# Side-chain replacements in a minibinder against an Hpt domain-containing protein

Target, an Hpt domain-containing protein from Deferribacterales: METVFIKVDKALLPYAQGYIEHVRKVCSDIVFLASNGGFEDIALLAHRMKGEGGAYGLDEVSAAGREIMNLTEAGDTEGLKSRALSLSLYLDRVKVI

Starting minibinder, 63 residues: MLTEEEHYELVEEAAEDFPDAEKSDVDFVFKNLMGFSQVDDREAFKEAARVMLKNVIEQRKQQ

Folding the sequences together gives this model.
Amino acid sequence: METVFIKVDKALLPYAQGYIEHVRKVCSDIVFLASNGGFEDIALLAHRMKGEGGAYGLDEVSAAGREIMNLTEAGDTEGLKSRALSLSLYLDRVKVI
Amino acid sequence: MLTEEEHYELVEEAAEDFPDAEKSDVDFVFKNLMGFSQVDDREAFKEAARVMLKNVIEQRKQQ
Repeated sequence: METVFIKVDKALLPYAQGYIEHVRKVCSDIVFLASNGGFEDIALLAHRMKGEGGAYGLDEVSAAGREIMNLTEAGDTEGLKSRALSLSLYLDRVKVI
Repeated sequence: MLTEEEHYELVEEAAEDFPDAEKSDVDFVFKNLMGFSQVDDREAFKEAARVMLKNVIEQRKQQ
């Protein structure tokens, strides 16, 4: 319920919300892929998320990317779904400023 | 109004301020900004590229 305010560089502000919406879709894709054995696709998405999160200065997105990469290597299907859901719920609360 | 090629050139121009910038950094920044762009102002786009280049280069060096 509580909003999380995240500061991004003013120059990136016009792009950040669109990127967050994209990450929410990626979370949904990861849940689906985990249920369907798409681990190579998950690894690619997570690797991109790690780098892209850092590029936007969105540390939670980058951290989630690293964690999802680790869970993919472990073949932890339930962990993947849980982590993707937790990130999505976090992003629902985020307002970039 | 700006073409895709012109956007790429603006990222290249922004990269001139970074001695450590690699072509892969330019390509990454271009792809990400074009994917979520709502800005058609030349100077605003170039400043976004500069900031993202800085972040990407710093991230690479922390590895």

The site was mostly helical. On one target stretch, Ala11 and Leu12 met binder helix 3, while Tyr15 gathered the binder's Leu33, Ser37, Val39, Phe45 and Ala48 around it. Farther along, target Gly18, Tyr19 and His22 received the binder loop following helix 2. A second target stretch, Gly51 to Tyr56, offered nonpolar surface and accessible backbone to binder helices 2 and 3.

All structures and binding outcomes here were computed, and none was measured experimentally. Each design was built from, and compared with, the best one so far, called the reference.

## Phe36Leu

Phe36Leu was expected to give a weaker binder than the starting design. In the binder loop, phenylalanine had covered target Gly18, Tyr19, His22 and Tyr56, whereas leucine reached only the tyrosines. Binder Asn32 also lost its backbone hydrogen bond to target Tyr56. A flat ring probably suited the surface over the glycine better than a branched chain.

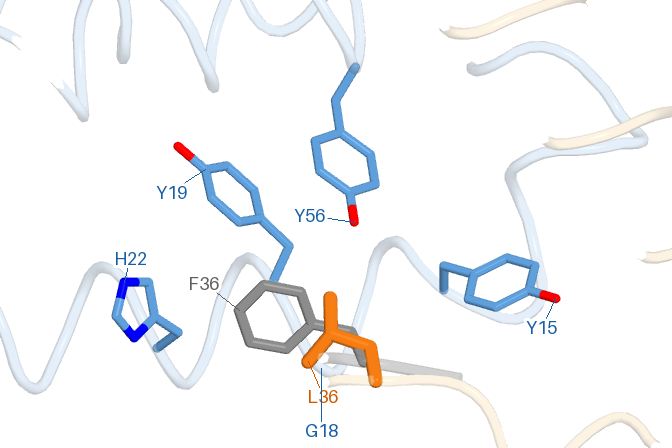
Phe36Leu, with the old side chain gray, the new one orange, and target residues including Gly18, Tyr19 and His22 blue. Here and below, any dashes link polar atoms that lie close in one sampled model; the description keeps to bonds found in a majority of the models.

## Asn32Gln

Asn32Gln was expected to help, and this design became the reference. The helix 2 asparagine had bonded to target Tyr56 through its backbone; glutamine did so through its side chain, plausibly because the extra methylene gave it reach. A potentially repulsive approach of binder Lys31 to target Arg48 also disappeared.

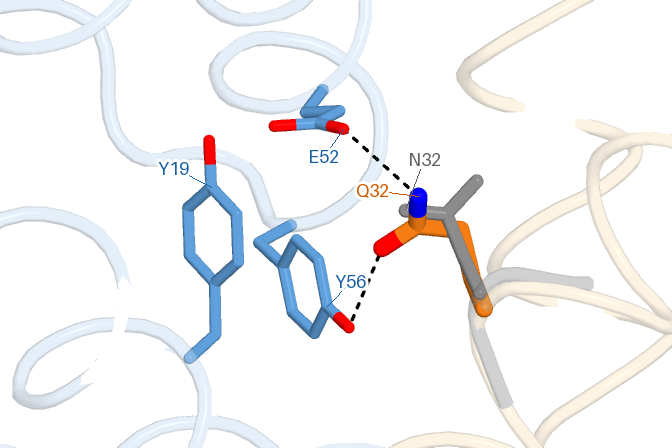
Asn32Gln beside target Tyr19, Glu52 and Tyr56.

## Val51His/Met52Leu/Gln59Leu

A much weaker binder was expected from Val51His/Met52Leu/Gln59Leu, all in helix 3. His51 added contact with target Ala11, but Leu52 fell short of target Tyr56, and Leu59 traded a hydrogen bond to the target's Gly51 backbone for nonpolar contacts. Binder Phe28 and Val56 both left target Ala55. These losses apparently outweighed a new hydrogen bond from binder Asn55 to target Asp9.

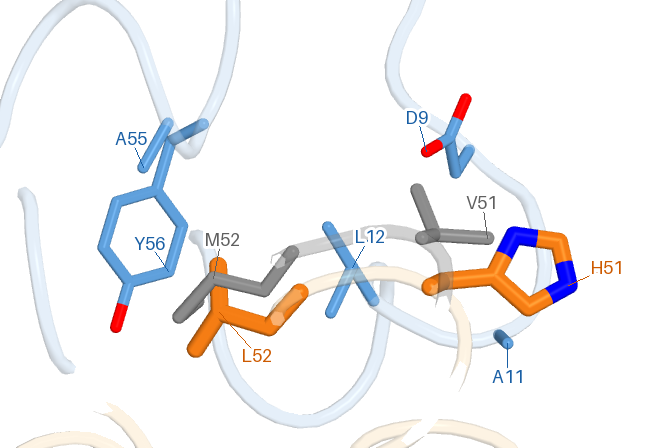
Val51His and Met52Leu with target Asp9, Ala11, Leu12, Ala55 and Tyr56.

## Phe36Met/Glu47Met/Ala48Lys

Phe36Met/Glu47Met/Ala48Lys was expected to hurt badly. The binder could not be placed reliably, so its new contacts were unknown. Besides removing the loop's ring, the design altered helix 3 where Glu47 had met target Ala11 and Ala48 had met target Tyr15, perhaps leaving too little room for lysine.

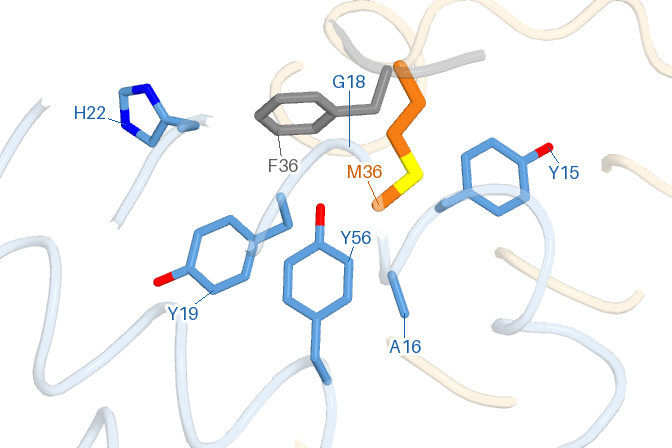
Phe36Met laid onto the reference pose, near target Gly18, Tyr19 and His22.

## Phe36His

Phe36His left expected binding about the same and was not kept. Histidine lay against target Gly18, Tyr19 and His22, just as phenylalanine did in the reference. Taken with the leucine result, this suggested that ring shape mattered more here than hydrophobicity.

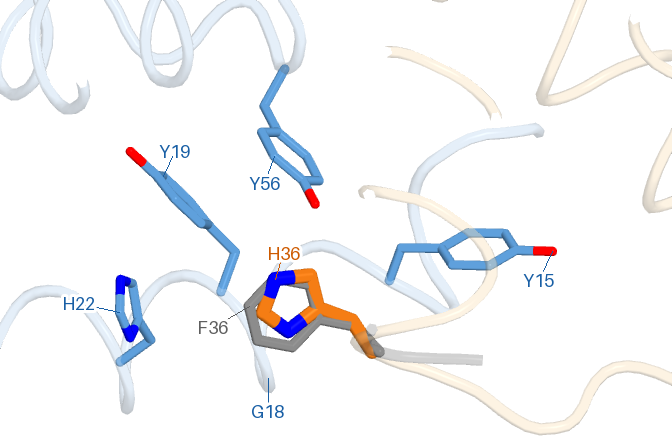
Phe36His with target Tyr15, Gly18, Tyr19, His22 and Tyr56.

## Asp17Glu

Asp17Glu was expected neither to help nor to hurt, and the reference stood. This helix 1 replacement preserved the negative charge, and neither side chain had a lasting contact with the target.

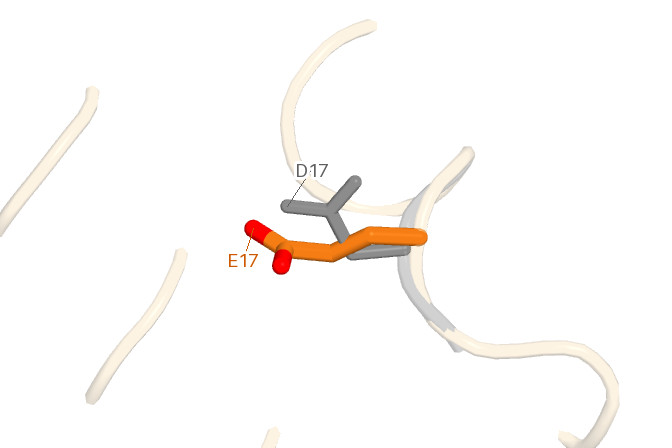
Asp17Glu, with no target residue close enough to draw.

## Phe28Arg/Ala48Phe/Asn55Lys/Gln59Tyr

The Phe28Arg/Ala48Phe/Asn55Lys/Gln59Tyr design was expected to be a far weaker binder. No trustworthy complex emerged. It had given up the helix 2 ring resting on target Glu52 and Ala55, along with the helix 3 amides bonded to the backbone of target Ala55 and Gly51, and had added bulk where alanine faced target Tyr15. Any of these could have contributed.

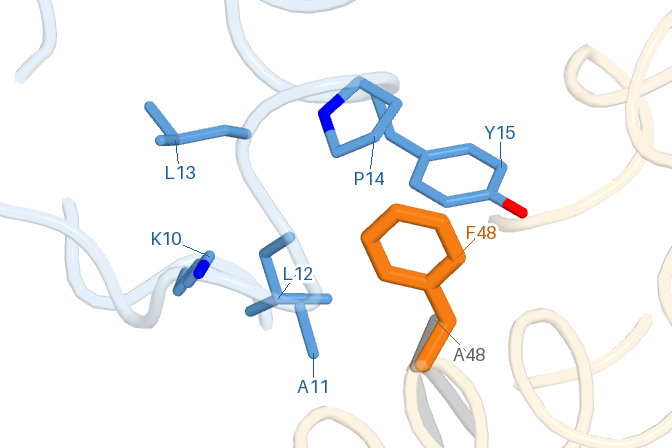
Ala48Phe superposed on the reference pose, near target Ala11, Leu12 and Tyr15.

## Arg42Lys

With Arg42Lys, predicted binding was essentially unchanged, so arginine stayed. One positive side chain replaced another at a helix 3 position that made no steady contact with the target in either design.

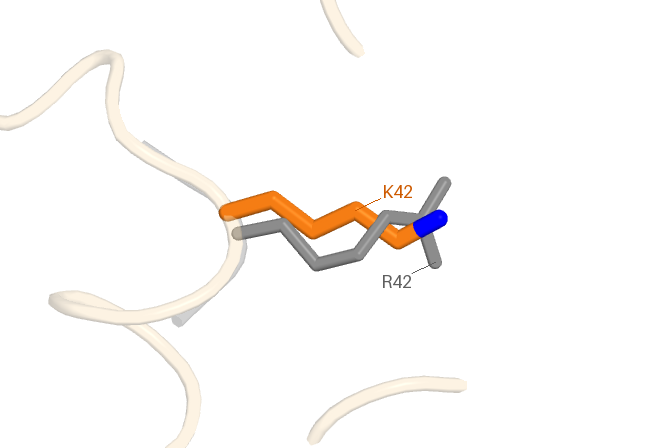
Arg42Lys, with no target residue within drawing distance.

## Gly35Ser/Phe36His/Ser37Gly

Gly35Ser/Phe36His/Ser37Gly was expected to make a stronger binder, and all three replacements were carried forward. Ser35, in helix 2, had no persistent target contact, like the glycine before it. In the loop, His36 retained target Gly18, Tyr19 and His22, while Gly37 only grazed target Pro14 and Tyr15, where serine had rested against the tyrosine. The contacts did not explain the gain, though glycine may have eased the loop's backbone geometry.

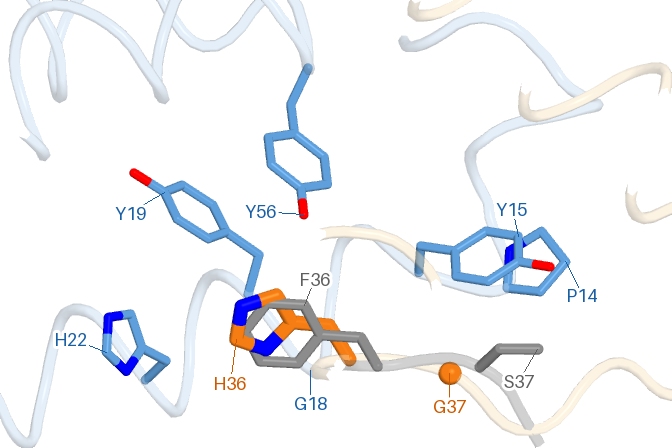
Phe36His and Ser37Gly near target Pro14, Tyr15, Gly18, Tyr19 and His22.

## Leu33Ile/Phe45Arg/Glu47Arg/Ala48Val

Against this new reference, Leu33Ile/Phe45Arg/Glu47Arg/Ala48Val was expected to hurt severely. Ile33 in helix 2 lost leucine's contact with target Tyr15. In helix 3, the arginines only brushed target Tyr15 and Ala11, although Val48 touched both. Binder Gln32 lost its hydrogen bonds to target Glu52 and Tyr56, while binder His36 gained one to that tyrosine. Branching close to the backbone at positions 33 and 48 may have shifted the fit.

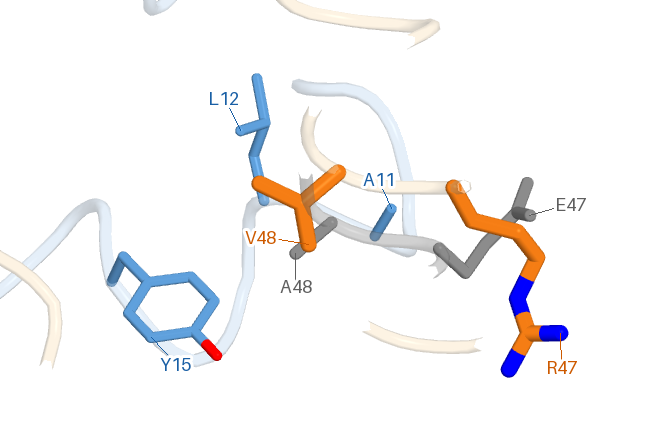
Ala48Val and Glu47Arg beside target Ala11, Leu12 and Tyr15.

## His7Lys/Ser24Glu/Gln38Asn/Gln62Ala

His7Lys/Ser24Glu/Gln38Asn/Gln62Ala was expected to help and became the reference. The positions were scattered over helix 1, helix 2, the loop and helix 3, and none engaged the target consistently before or after. The contacts therefore offered no explanation, and no single replacement could take the credit.

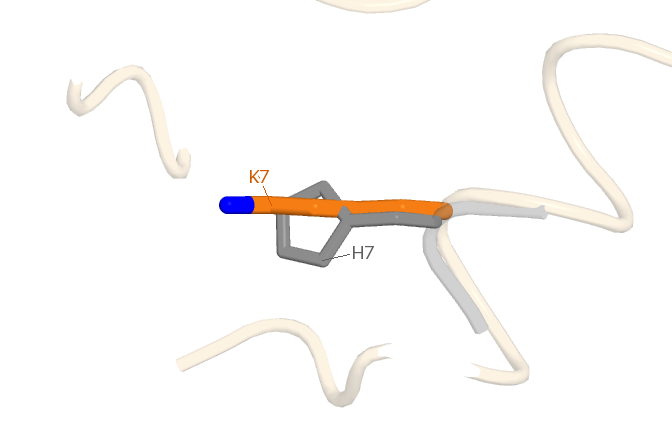
His7Lys, with no target residue near enough to appear.

## Phe28Gln/Met52Ile/Asn55Tyr

Much weaker binding was expected with Phe28Gln/Met52Ile/Asn55Tyr. Gln28 hydrogen-bonded to target Glu52 but no longer covered target Ala55. Ile52 kept target Leu12 while losing Ala55 and Tyr56, and Tyr55 bonded to the target backbone at Gly54 instead of Ala55. Binder Val56 also left target Ala55, and binder Gln59 lost its bond to target Gly51. The new polar contacts seemed a poor exchange for close packing around that alanine.

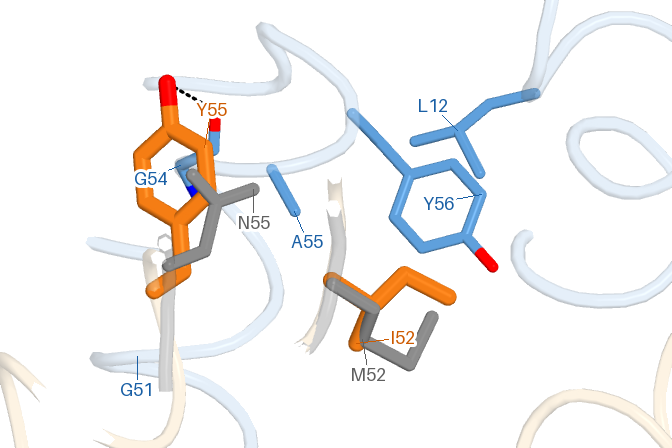
Asn55Tyr and Met52Ile, with the old binder laid onto the new pose, near target Leu12, Gly54, Ala55 and Tyr56.

## His36Val/Glu47Asp/Ala48Leu

His36Val/Glu47Asp/Ala48Leu was expected to hurt greatly. Val36 touched target Tyr15 instead of Gly18, Tyr19 and His22, consistent with that patch preferring a ring. The shorter Asp47 scarcely reached target Ala11, while Leu48 added target Leu12. Helix 2 also seemed displaced: binder Phe28 moved from target Glu52 and Ala55 to Gly51, and binder Gln32 lost its bond to target Tyr56.

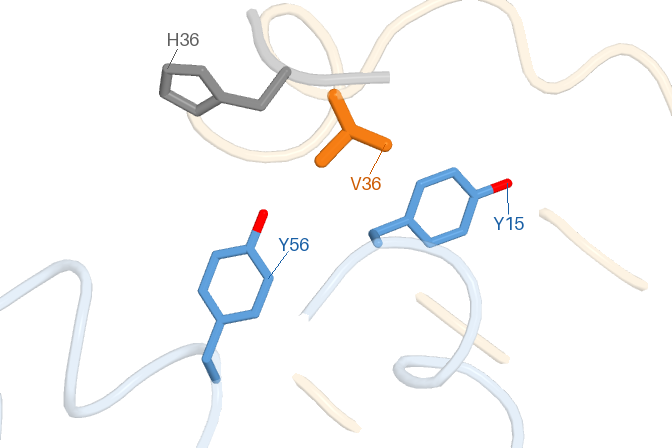
His36Val near target Tyr15 and Tyr56, with the old binder superposed on the new pose.

## Ala48Ser/Val51Glu/Val56Ala

The helix 3 design Ala48Ser/Val51Glu/Val56Ala was expected to be a much weaker binder. Ser48 gained a hydrogen bond to the backbone of target Ala11. However, Glu51, keeping valine's contacts with target Asp9 and Leu12, brought a negative charge beside the aspartate. Ala56 no longer reached target Ala55, and binder Gln59 lost its bond to target Gly51. Repulsion and lost packing were both plausible causes.

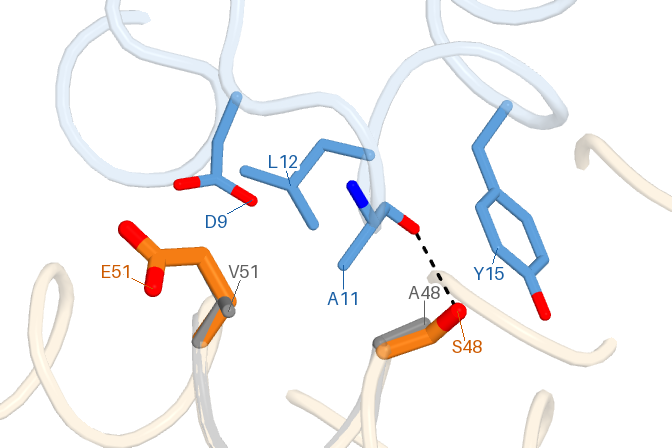
Val51Glu and Ala48Ser with target Asp9, Ala11, Leu12 and Tyr15.

## Gly37Phe/Val51Leu/Val56His

For Gly37Phe/Val51Leu/Val56His, the expectation was far weaker binding. Its placement was too uncertain to read contacts from. Every replacement added bulk: in the loop near target Pro14 and Tyr15, and in helix 3 where valines had met target Asp9, Leu12 and Ala55. Crowding was one possible reason.

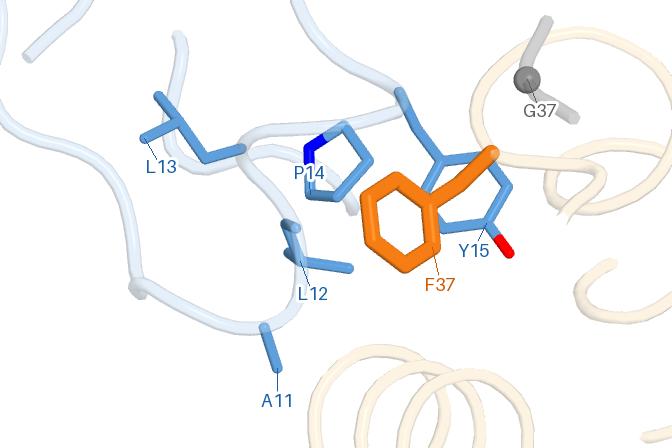
Gly37Phe laid onto the reference pose, beside target residues Ala11 through Tyr15.

## Leu33Tyr

Leu33Tyr alone was expected to hurt substantially. The helix 2 leucine had leaned against target Tyr15, and with tyrosine there was no dependable binding arrangement. The larger, more polar ring probably could not fit the same space.

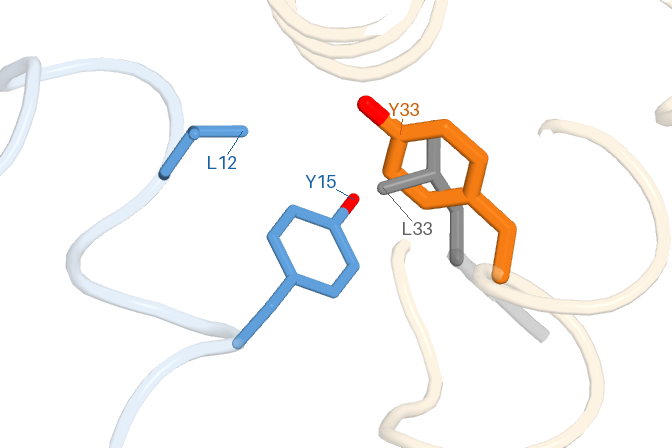
Leu33Tyr with target Leu12 and Tyr15.

## The final design and what this target wants

The best design came from the His7Lys/Ser24Glu/Gln38Asn/Gln62Ala step and also carried Asn32Gln and Gly35Ser/Phe36His/Ser37Gly. It was expected to be a far stronger binder than the start, and its interface was modelled with confidence.

Final sequence: MLTEEEKYELVEEAAEDFPDAEKEDVDFVFKQLMSHGNVDDREAFKEAARVMLKNVIEQRKAQ

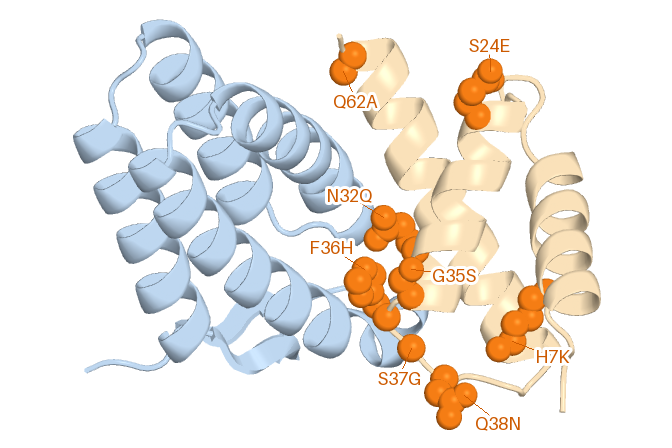
The final complex, with the target pale blue, the binder pale orange, and side chains that differ from the start as orange spheres.

The predictions favored a closely fitted nonpolar center: binder Leu33 and a small Ala48 against target Tyr15, binder Val51 against target Leu12, and binder Phe28, Met52 and Val56 around target Ala55, with the flexible methionine also spanning target Leu12 and Tyr56. Around it they favored amides, with binder Gln32 bonding to target Glu52 and Tyr56, and binder Asn55 and Gln59 to the target backbone. At binder position 36 they preferred a flat ring, phenylalanine or histidine, over target Gly18, Tyr19 and His22.

They disfavored leucine at binder position 36 and tyrosine at 33. Less certainly, because these changes came only in combinations, they argued against bulk at 48, a negative charge at 51 beside target Asp9, branched substitutes for Met52, and giving up the packing and backbone hydrogen bonds around target Ala55.